The target is an AsnC family transcriptional regulator from Paracoccaceae.

Target sequence: MNCVFVQFRCIPGTTYDVAAAIYDREVVSELYSTSGEYDLIAKVYIPEGEDVGHYLTENLFDVPGISRTLTTMTFKAF

Starting nanobody, numbered sequentially along the chain: QVQLVESGGGSVQAGGSLRLSCAASGYLSSDYVLGWFRQAPGKEREGVAALRTSNGRTYYADSVKGRFTVSLDNAKNTVYLQMNSLKPEDTALYYCAARELIPLSSTDYEPKYYWGQGTQVTVSA

Computed backbone of the complex, before any changes:
């Protein structure tokens, strides 16, 4: 099962609310606040047969307060 | 392309109610997250409540759950915020916001936000 990592930038002041909403969707395996250009990073396992872009849009990206995302595809877990 | 006009702000005593309206004009046939943010003087903007137009899914900040209700009138392209049991801490400039939800087609996604000018809500003790 392959995973992707999604970084979220949030409208200033909204990061905790966005994180709570993302967590409540019950589709992320891990969620962290981070330093740098983005505010949050999520580890997401994409179900077999799902389109990555569609899955993320329908389950995560409709959370209010998200201002930018970066999705990192992976090749191999070590 | 999307223009948002808020109304319904004003002054009320604690425990009172207000209903904010946000009329959207322009093209709104695509999938949007419509909602409300607020900002008090000297504080950061915070999310209050939102609704996704395609499926009606709602979001509420913990501080307003049970007291505020967001709803949409599709015929009028108007989103409402019913605010009950108001507290002095709810005093802020309330902004209507619309964000288009476009299916992810690349690794980098930056949704466009449209903002109203804001309507003031003041809750006195």
């Amino acid at each position: 099962m392959n995973c992707v990592f999604v970084q979220f930038r949030c409208i200033p002041g909204t990061t905790y609310d966005v994180a709570a909403a993302i967590y409540d969707r019950e589709v992320v395996s891990e969620l962290y606040s981070t330093s740098g250009e983005y505010d949050l990073i999520a580890k997401v396992y994409i179900p077999e047969g799902e389109d990555v872009g569609h899955y993320l849009t329908e389950n995560l990206f409709d959370v209010p307060g998200i201002s930018r995302t970066l999705t990192t595809m992976t090749f191999k877990a070590f | 392309q999307v223009q948002l006009v808020e109304s319904g702000g004003g002054s009320v005593q604690a425990g009172g109610s207000l209903r904010l309206s946000c009329a959207a004009s322009g093209y709104l046939s695509s999938d949007y997250v419509l909602g409300w943010f607020r900002q008090a003087p000297g504080k950061e903007r915070e999310g209050v409540a939102a609704l996704r137009t395609s499926n009606g899914r709602t979001y509420y900040a913990d501080s307003v759950k049970g007291r505020f209700t967001v709803s949409l009138d599709n015929a009028k392209n108007t989103v409402y915020l019913q605010m009950n049991s108001l507290k002095p801490e709810d005093t802020a400039l309330y902004y209507c916001a619309a964000r288009e939800l476009i299916p992810l087609s690349s690794t980098d996604y930056e949704p466009k936000y449209y903002w109203g000018q804001g309507t003031q809500v003041t809750v006195s003790a």

All structures and outcomes here are model predictions, and none has been tested experimentally.

## Candidate 1

Due to R52D+Y109R, the predicted interaction is severely undermined. In the starting design, CDR2 Arg52 forms salt bridges with target Glu58 and Asp62, while CDR3 Tyr109 packs against target Phe61 and pairs its backbone with target Thr69. The variant has no reliable pose, so its contacts are unknown. Aspartate plausibly repels the acidic patch, but either substitution could be responsible.

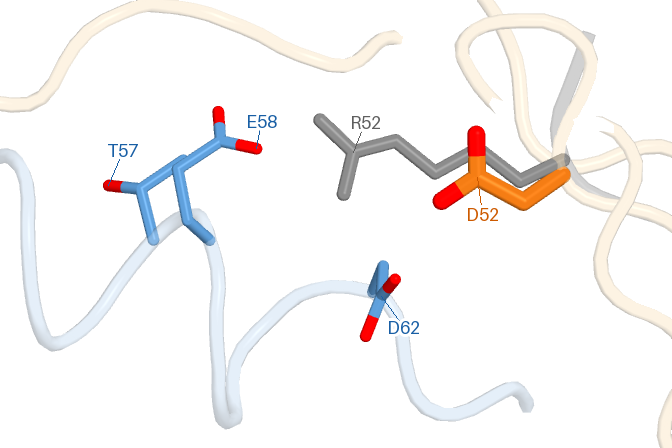
R52D overlaid on the earlier pose near target Thr57, Glu58 and Asp62, with the old side chain gray, the new one orange and target residues blue. In every panel, a dashed line is a polar contact in that particular model; the discussion ignores those that don't recur across predictions.

## Candidate 2

Applied to this binder, L101F is predicted to be detrimental to binding. The CDR3 phenylalanine touches target Thr57, Phe61 and Asp62, as leucine does. However, binder Tyr59 loses hydrogen bonds to target Arg25 and the Asp62 backbone, suggesting that the larger ring shifts the fit elsewhere.

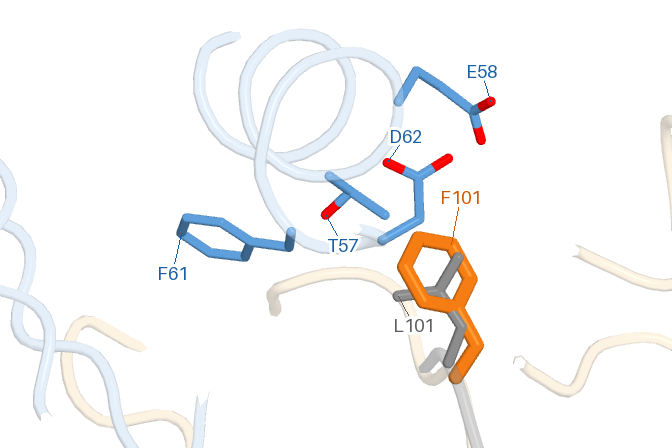
L101F with target Thr57, Glu58, Phe61 and Asp62.

## Candidate 3

The binder bearing Y59R+Y109S is expected to engage the target far less tightly than the baseline. In CDR2, arginine gains a salt bridge to target Asp62, but replaces the hydrogen bonding and packing of Tyr59 against target Arg25 with a nearby like charge. Ser109 keeps the backbone pairing with target Thr69 but loses contact with Phe61. Both changes may contribute.

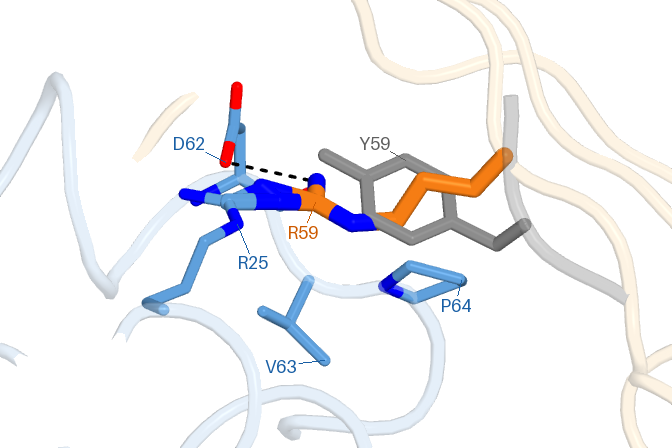
Y59R with target Arg25, Asp62, Val63 and Pro64.

## Candidate 4

R99Q+P103I renders the binder more potent in predicted binding. Both positions are in CDR3. Gln99 keeps arginine's hydrogen bond to the target Phe61 backbone but drops the one to Val63. Pro103 only grazes target Thr57, whereas Ile103 packs against target His54. Binder Phe37 and Pro111 also gain packing, while Leu101 loses some. Neither substitution can be credited alone, and the pair becomes the baseline.

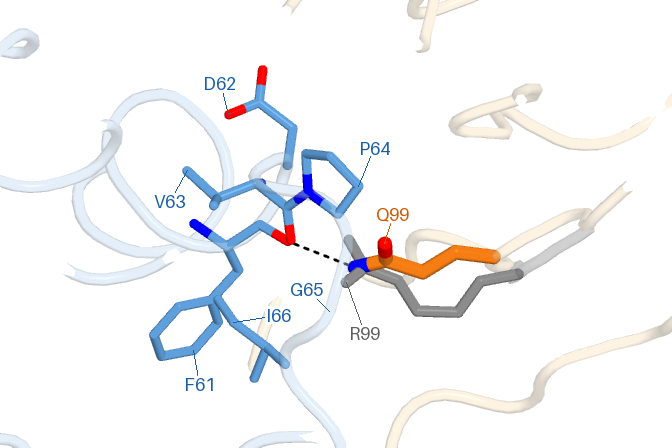
R99Q with the target stretch from Phe61 to Ile66.

## Candidate 5

Due to Y109H, the modelled interaction is weakened. Backbone pairing with target Thr69 survives, but packing against target Phe61 disappears. The smaller, more polar histidine probably covers that hydrophobic ring less well than tyrosine.

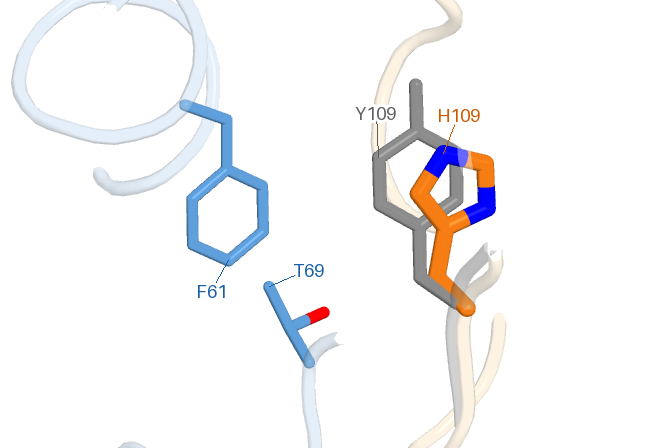
Y109H with target Phe61 and Thr69.

## Candidate 6

L104I+Y109I is predicted to be detrimental to binding. CDR3 Leu104 packs against target Gly53, Leu56 and Phe61 and makes a backbone hydrogen bond with Thr57, while isoleucine only brushes Gly53. Ile109 retains tyrosine's contacts with target Phe61 and Thr69. The visible loss is thus at 104, where branching near the backbone may fit poorly, though that substitution is not isolated.

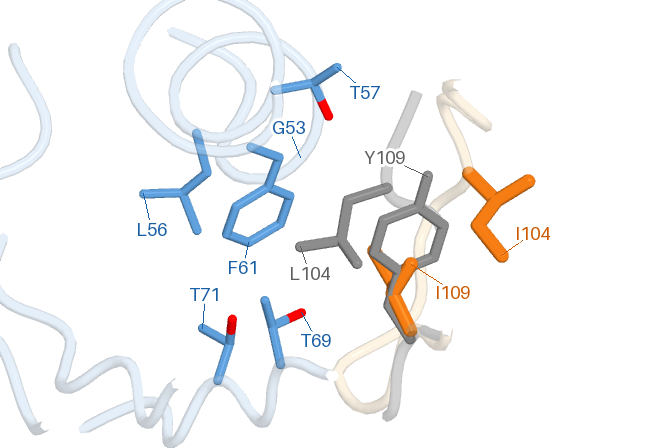
L104I+Y109I with target Gly53, Leu56, Thr57, Phe61, Thr69 and Thr71.

## Candidate 7

The binder bearing R57D+D108Y is expected to engage the target less tightly than the baseline. CDR2 Arg57 forms a salt bridge with target Asp62 and hydrogen-bonds to the Glu58 backbone, whereas aspartate brings a like charge to Asp62. CDR3 Tyr108 packs against and hydrogen-bonds to target Arg68, but gives up the salt bridge of Asp108. Lost charge pairing at either site could explain the decline.

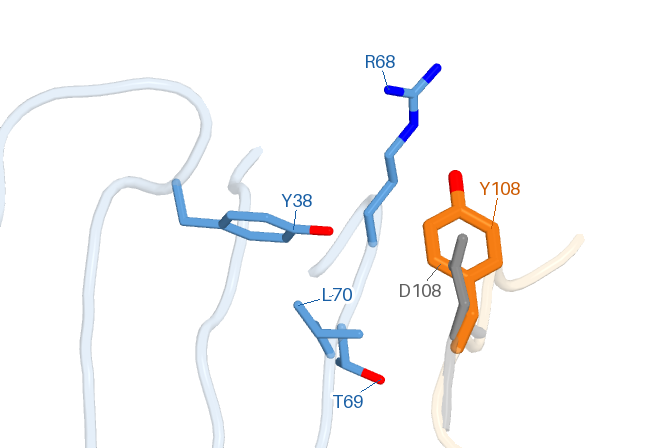
D108Y with target Tyr38, Arg68, Thr69 and Leu70.

## Candidate 8

L104Y+D108E lowers the binder's predicted potency. Tyr104 stays on target Phe61 and gains a hydrogen bond to Thr71, but loses leucine's contacts with Gly53, Leu56 and Thr57. Glu108 preserves the salt bridge to target Arg68 and adds packing on Leu70. With that charge pair intact, the bulkier residue at 104 is the likelier, though unproven, cause.

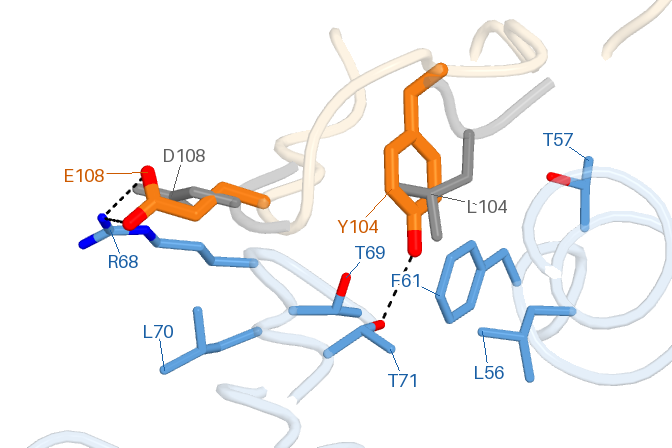
L104Y+D108E with target Leu56, Thr57, Phe61 and Arg68 through Thr71.

## Candidate 9

Due to L101I+P111M, the predicted interaction is reinforced. Leu101 touches only target Asp62 in the baseline, while isoleucine packs against Thr57 and Phe61. CDR3 Met111 keeps proline's contacts with target Ile66 and Ser67 and extends to Phe61, Arg68 and Thr69. It also pairs its backbone with Ser67, plausibly through the amide hydrogen that proline lacks. Either substitution may supply the gain, and both carry forward.

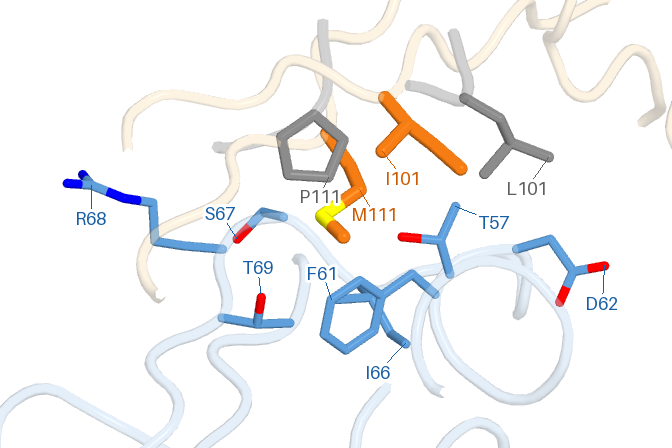
L101I+P111M with target Thr57, Phe61, Asp62 and Ile66 through Thr69.

## Candidate 10

Y59G+Y113V is predicted to be highly detrimental to binding. Glycine gives up the packing of Tyr59 on target Ala21 and Pro64. CDR3 Tyr113 rests on target Ile11, Gly65 and Ile66 and hydrogen-bonds to the backbone of the latter two, while valine scarcely reaches Ile11. Both substitutions strip away aromatic surface, and their costs cannot be separated.

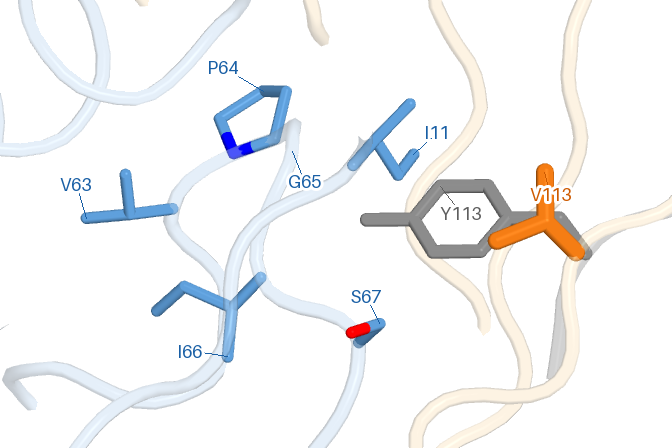
Y113V with target Ile11 and Val63 through Ser67.

## Candidate 11

The binder bearing Y113Q is expected to engage the target less tightly than the baseline. Glutamine still touches target Ile11 and hydrogen-bonds to the Ile66 backbone, but loses the Gly65 bond and the packing on Gly65 and Ile66. New backbone bonds from binder Gln99 do not compensate. The site appears to favor tyrosine's combination of a broad ring and a polar tip.

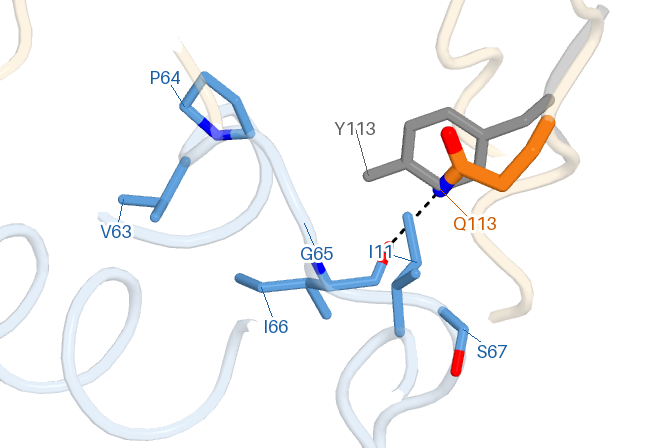
Y113Q with target Ile11 and Val63 through Ser67.

## Candidate 12

R57E+Q99R renders the binder much less potent in predicted binding. Glu57 replaces a salt bridge to target Asp62 with a like charge, and binder Arg52 loses its bridge to that residue too. Arg99 adds a hydrogen bond to the target Val63 backbone and packing on Asp62. Disrupted charge pairing fits the earlier result with R57D, although neither acidic substitution is tested alone.

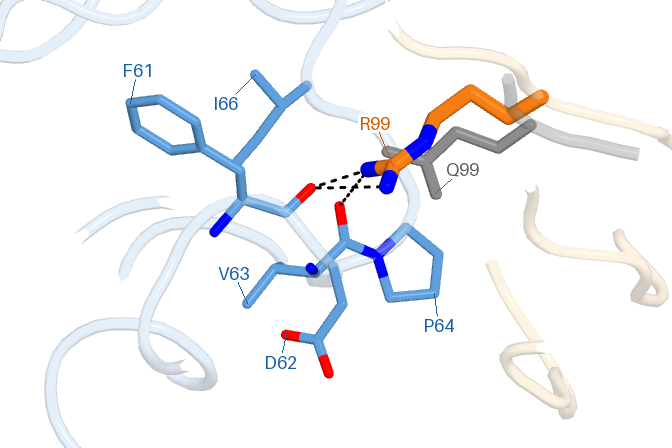
Q99R with target Phe61 through Pro64 and Ile66.

## Candidate 13

Due to I103P, the modelled interaction is strengthened. Neither isoleucine in this baseline nor the restored proline holds a steady target contact. Binder Gln99 and Ile101 gain packing on target Asp62, and the Gln99 hydrogen bond moves from the target Phe61 backbone to Val63. Proline may help indirectly by constraining CDR3. It is kept, and its benefit suggests that R99Q drove the gain in candidate 4, though the background has since changed.

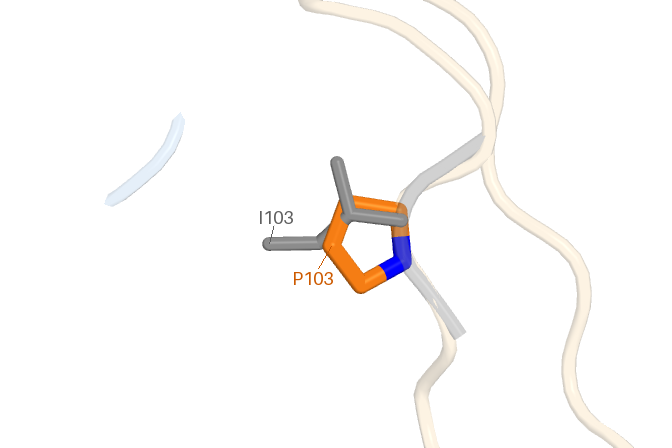
I103P, with no target residue close enough to be drawn.

## Candidate 14

Applied to this binder, V33I is predicted to be roughly neutral for binding. Both side chains at this CDR1 position pack against target Asp62, so the extra carbon seems to add little. The baseline retains valine.

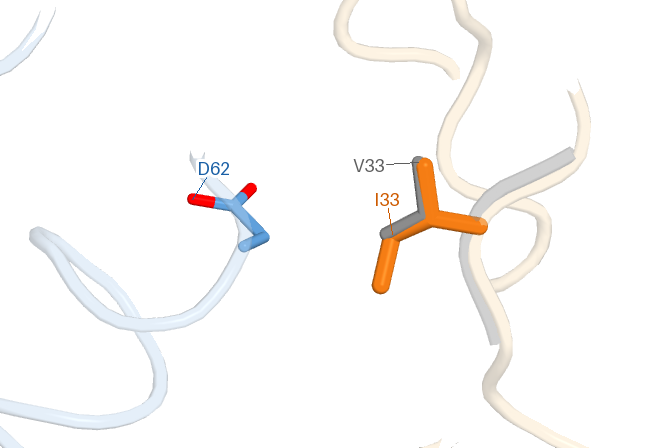
V33I with target Asp62.

## Candidate 15

The binder bearing R57N+Y113V is expected to engage the target far less tightly than the baseline. Asn57 makes only marginal contact with target Asp62, losing arginine's salt bridge and its bond to the Glu58 backbone. Val113 touches target Ile11 but no longer reaches Gly65 or Ile66. Both CDR2 and CDR3 give up polar contacts, so the loss may be shared.

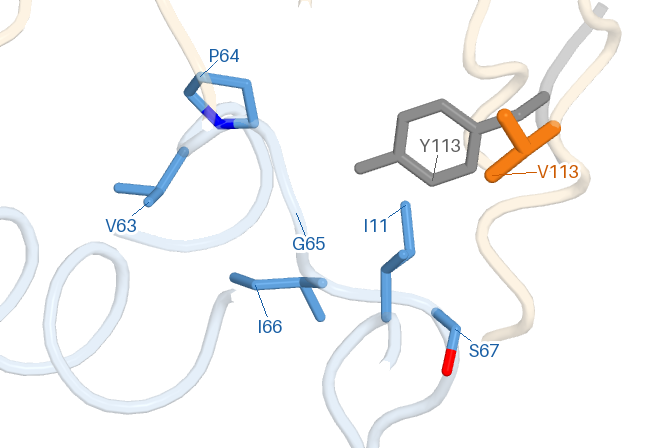
Y113V with target Ile11 and Val63 through Ser67.

## Candidate 16

Q99F+Y113T sharply reduces the binder's predicted potency. Phe99 packs against target Ile11, Pro64 and Gly65, but cannot reproduce glutamine's hydrogen bond to the Val63 backbone. Thr113 only skims target Ile11, and binder Phe37 loses its packing on Ile11 and Gly65. A ring at 99 apparently does not make up for removing the one at 113.

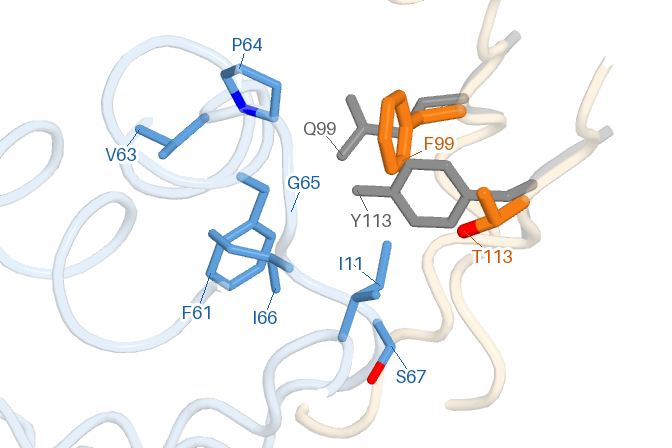
Q99F+Y113T with target Ile11, Phe61 and Val63 through Ser67.

## Candidate 17

Due to V33R+M111T, the predicted interaction is severely undermined. Arg33 adds a salt bridge to target Asp62, which binder Arg52 and Arg57 already serve. Thr111 keeps the backbone pairing with target Ser67 and hydrogen-bonds to the Ile66 backbone, but loses methionine's packing on Phe61, Ile66, Arg68 and Thr69. Lost packing, crowded positive charge or both may be responsible.

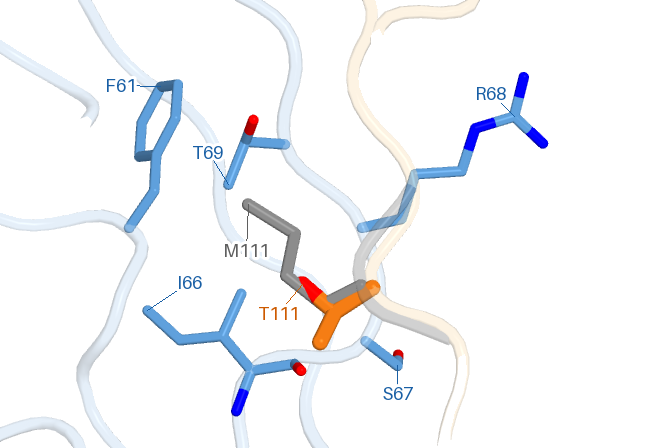
M111T with target Phe61 and Ile66 through Thr69.

## Final design and preferences of the target

The best design is candidate 13, which differs from the start by R99Q+L101I+P111M. It has a confidently modelled interface and is predicted to bind far better than the starting nanobody.

Final sequence: QVQLVESGGGSVQAGGSLRLSCAASGYLSSDYVLGWFRQAPGKEREGVAALRTSNGRTYYADSVKGRFTVSLDNAKNTVYLQMNSLKPEDTALYYCAAQEIIPLSSTDYEMKYYWGQGTQVTVSA

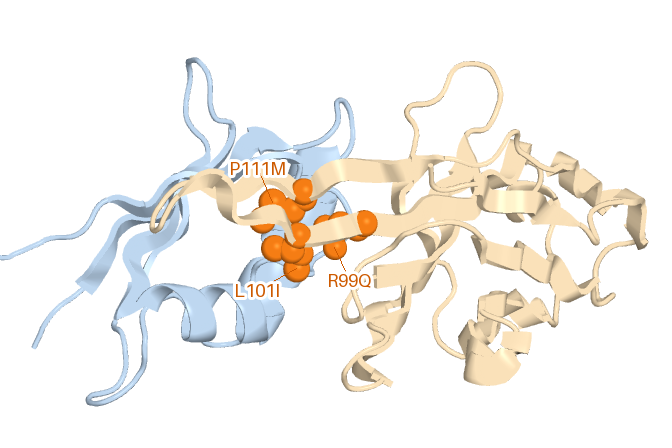
The final complex, with the target pale blue, the binder pale orange and side chains that differ from the start as orange spheres.

The predictions favor a CDR3 that pairs its backbone with the target strand at Ser67, Thr69 and Thr71, through binder Met111, Tyr109 and Thr107. They also favor hydrophobic cover for target Phe61, supplied by binder Ile101, Tyr109 and the long, flexible Met111. Binder Tyr113 provides both packing and backbone hydrogen bonds at target Gly65 and Ile66, and joins framework Phe37 and Trp115 on target Ile11.

The preferred charge pattern sets binder Arg52 and Arg57 against the target's acidic Glu58 and Asp62, and binder Asp108 against target Arg68. The best design also has tyrosine at binder position 59 over target Ala21 and Pro64, neutral glutamine at 99, proline at 103 and leucine at 104, while valine and isoleucine perform alike at 33.

The predictions argue against acids at binder positions 52 and 57, arginine at 33 or 59, phenylalanine at 101, and smaller or more polar residues at 109, 111 and 113. Only the warnings at 101, 109 and 113 have support from single substitutions, so the others are less certain.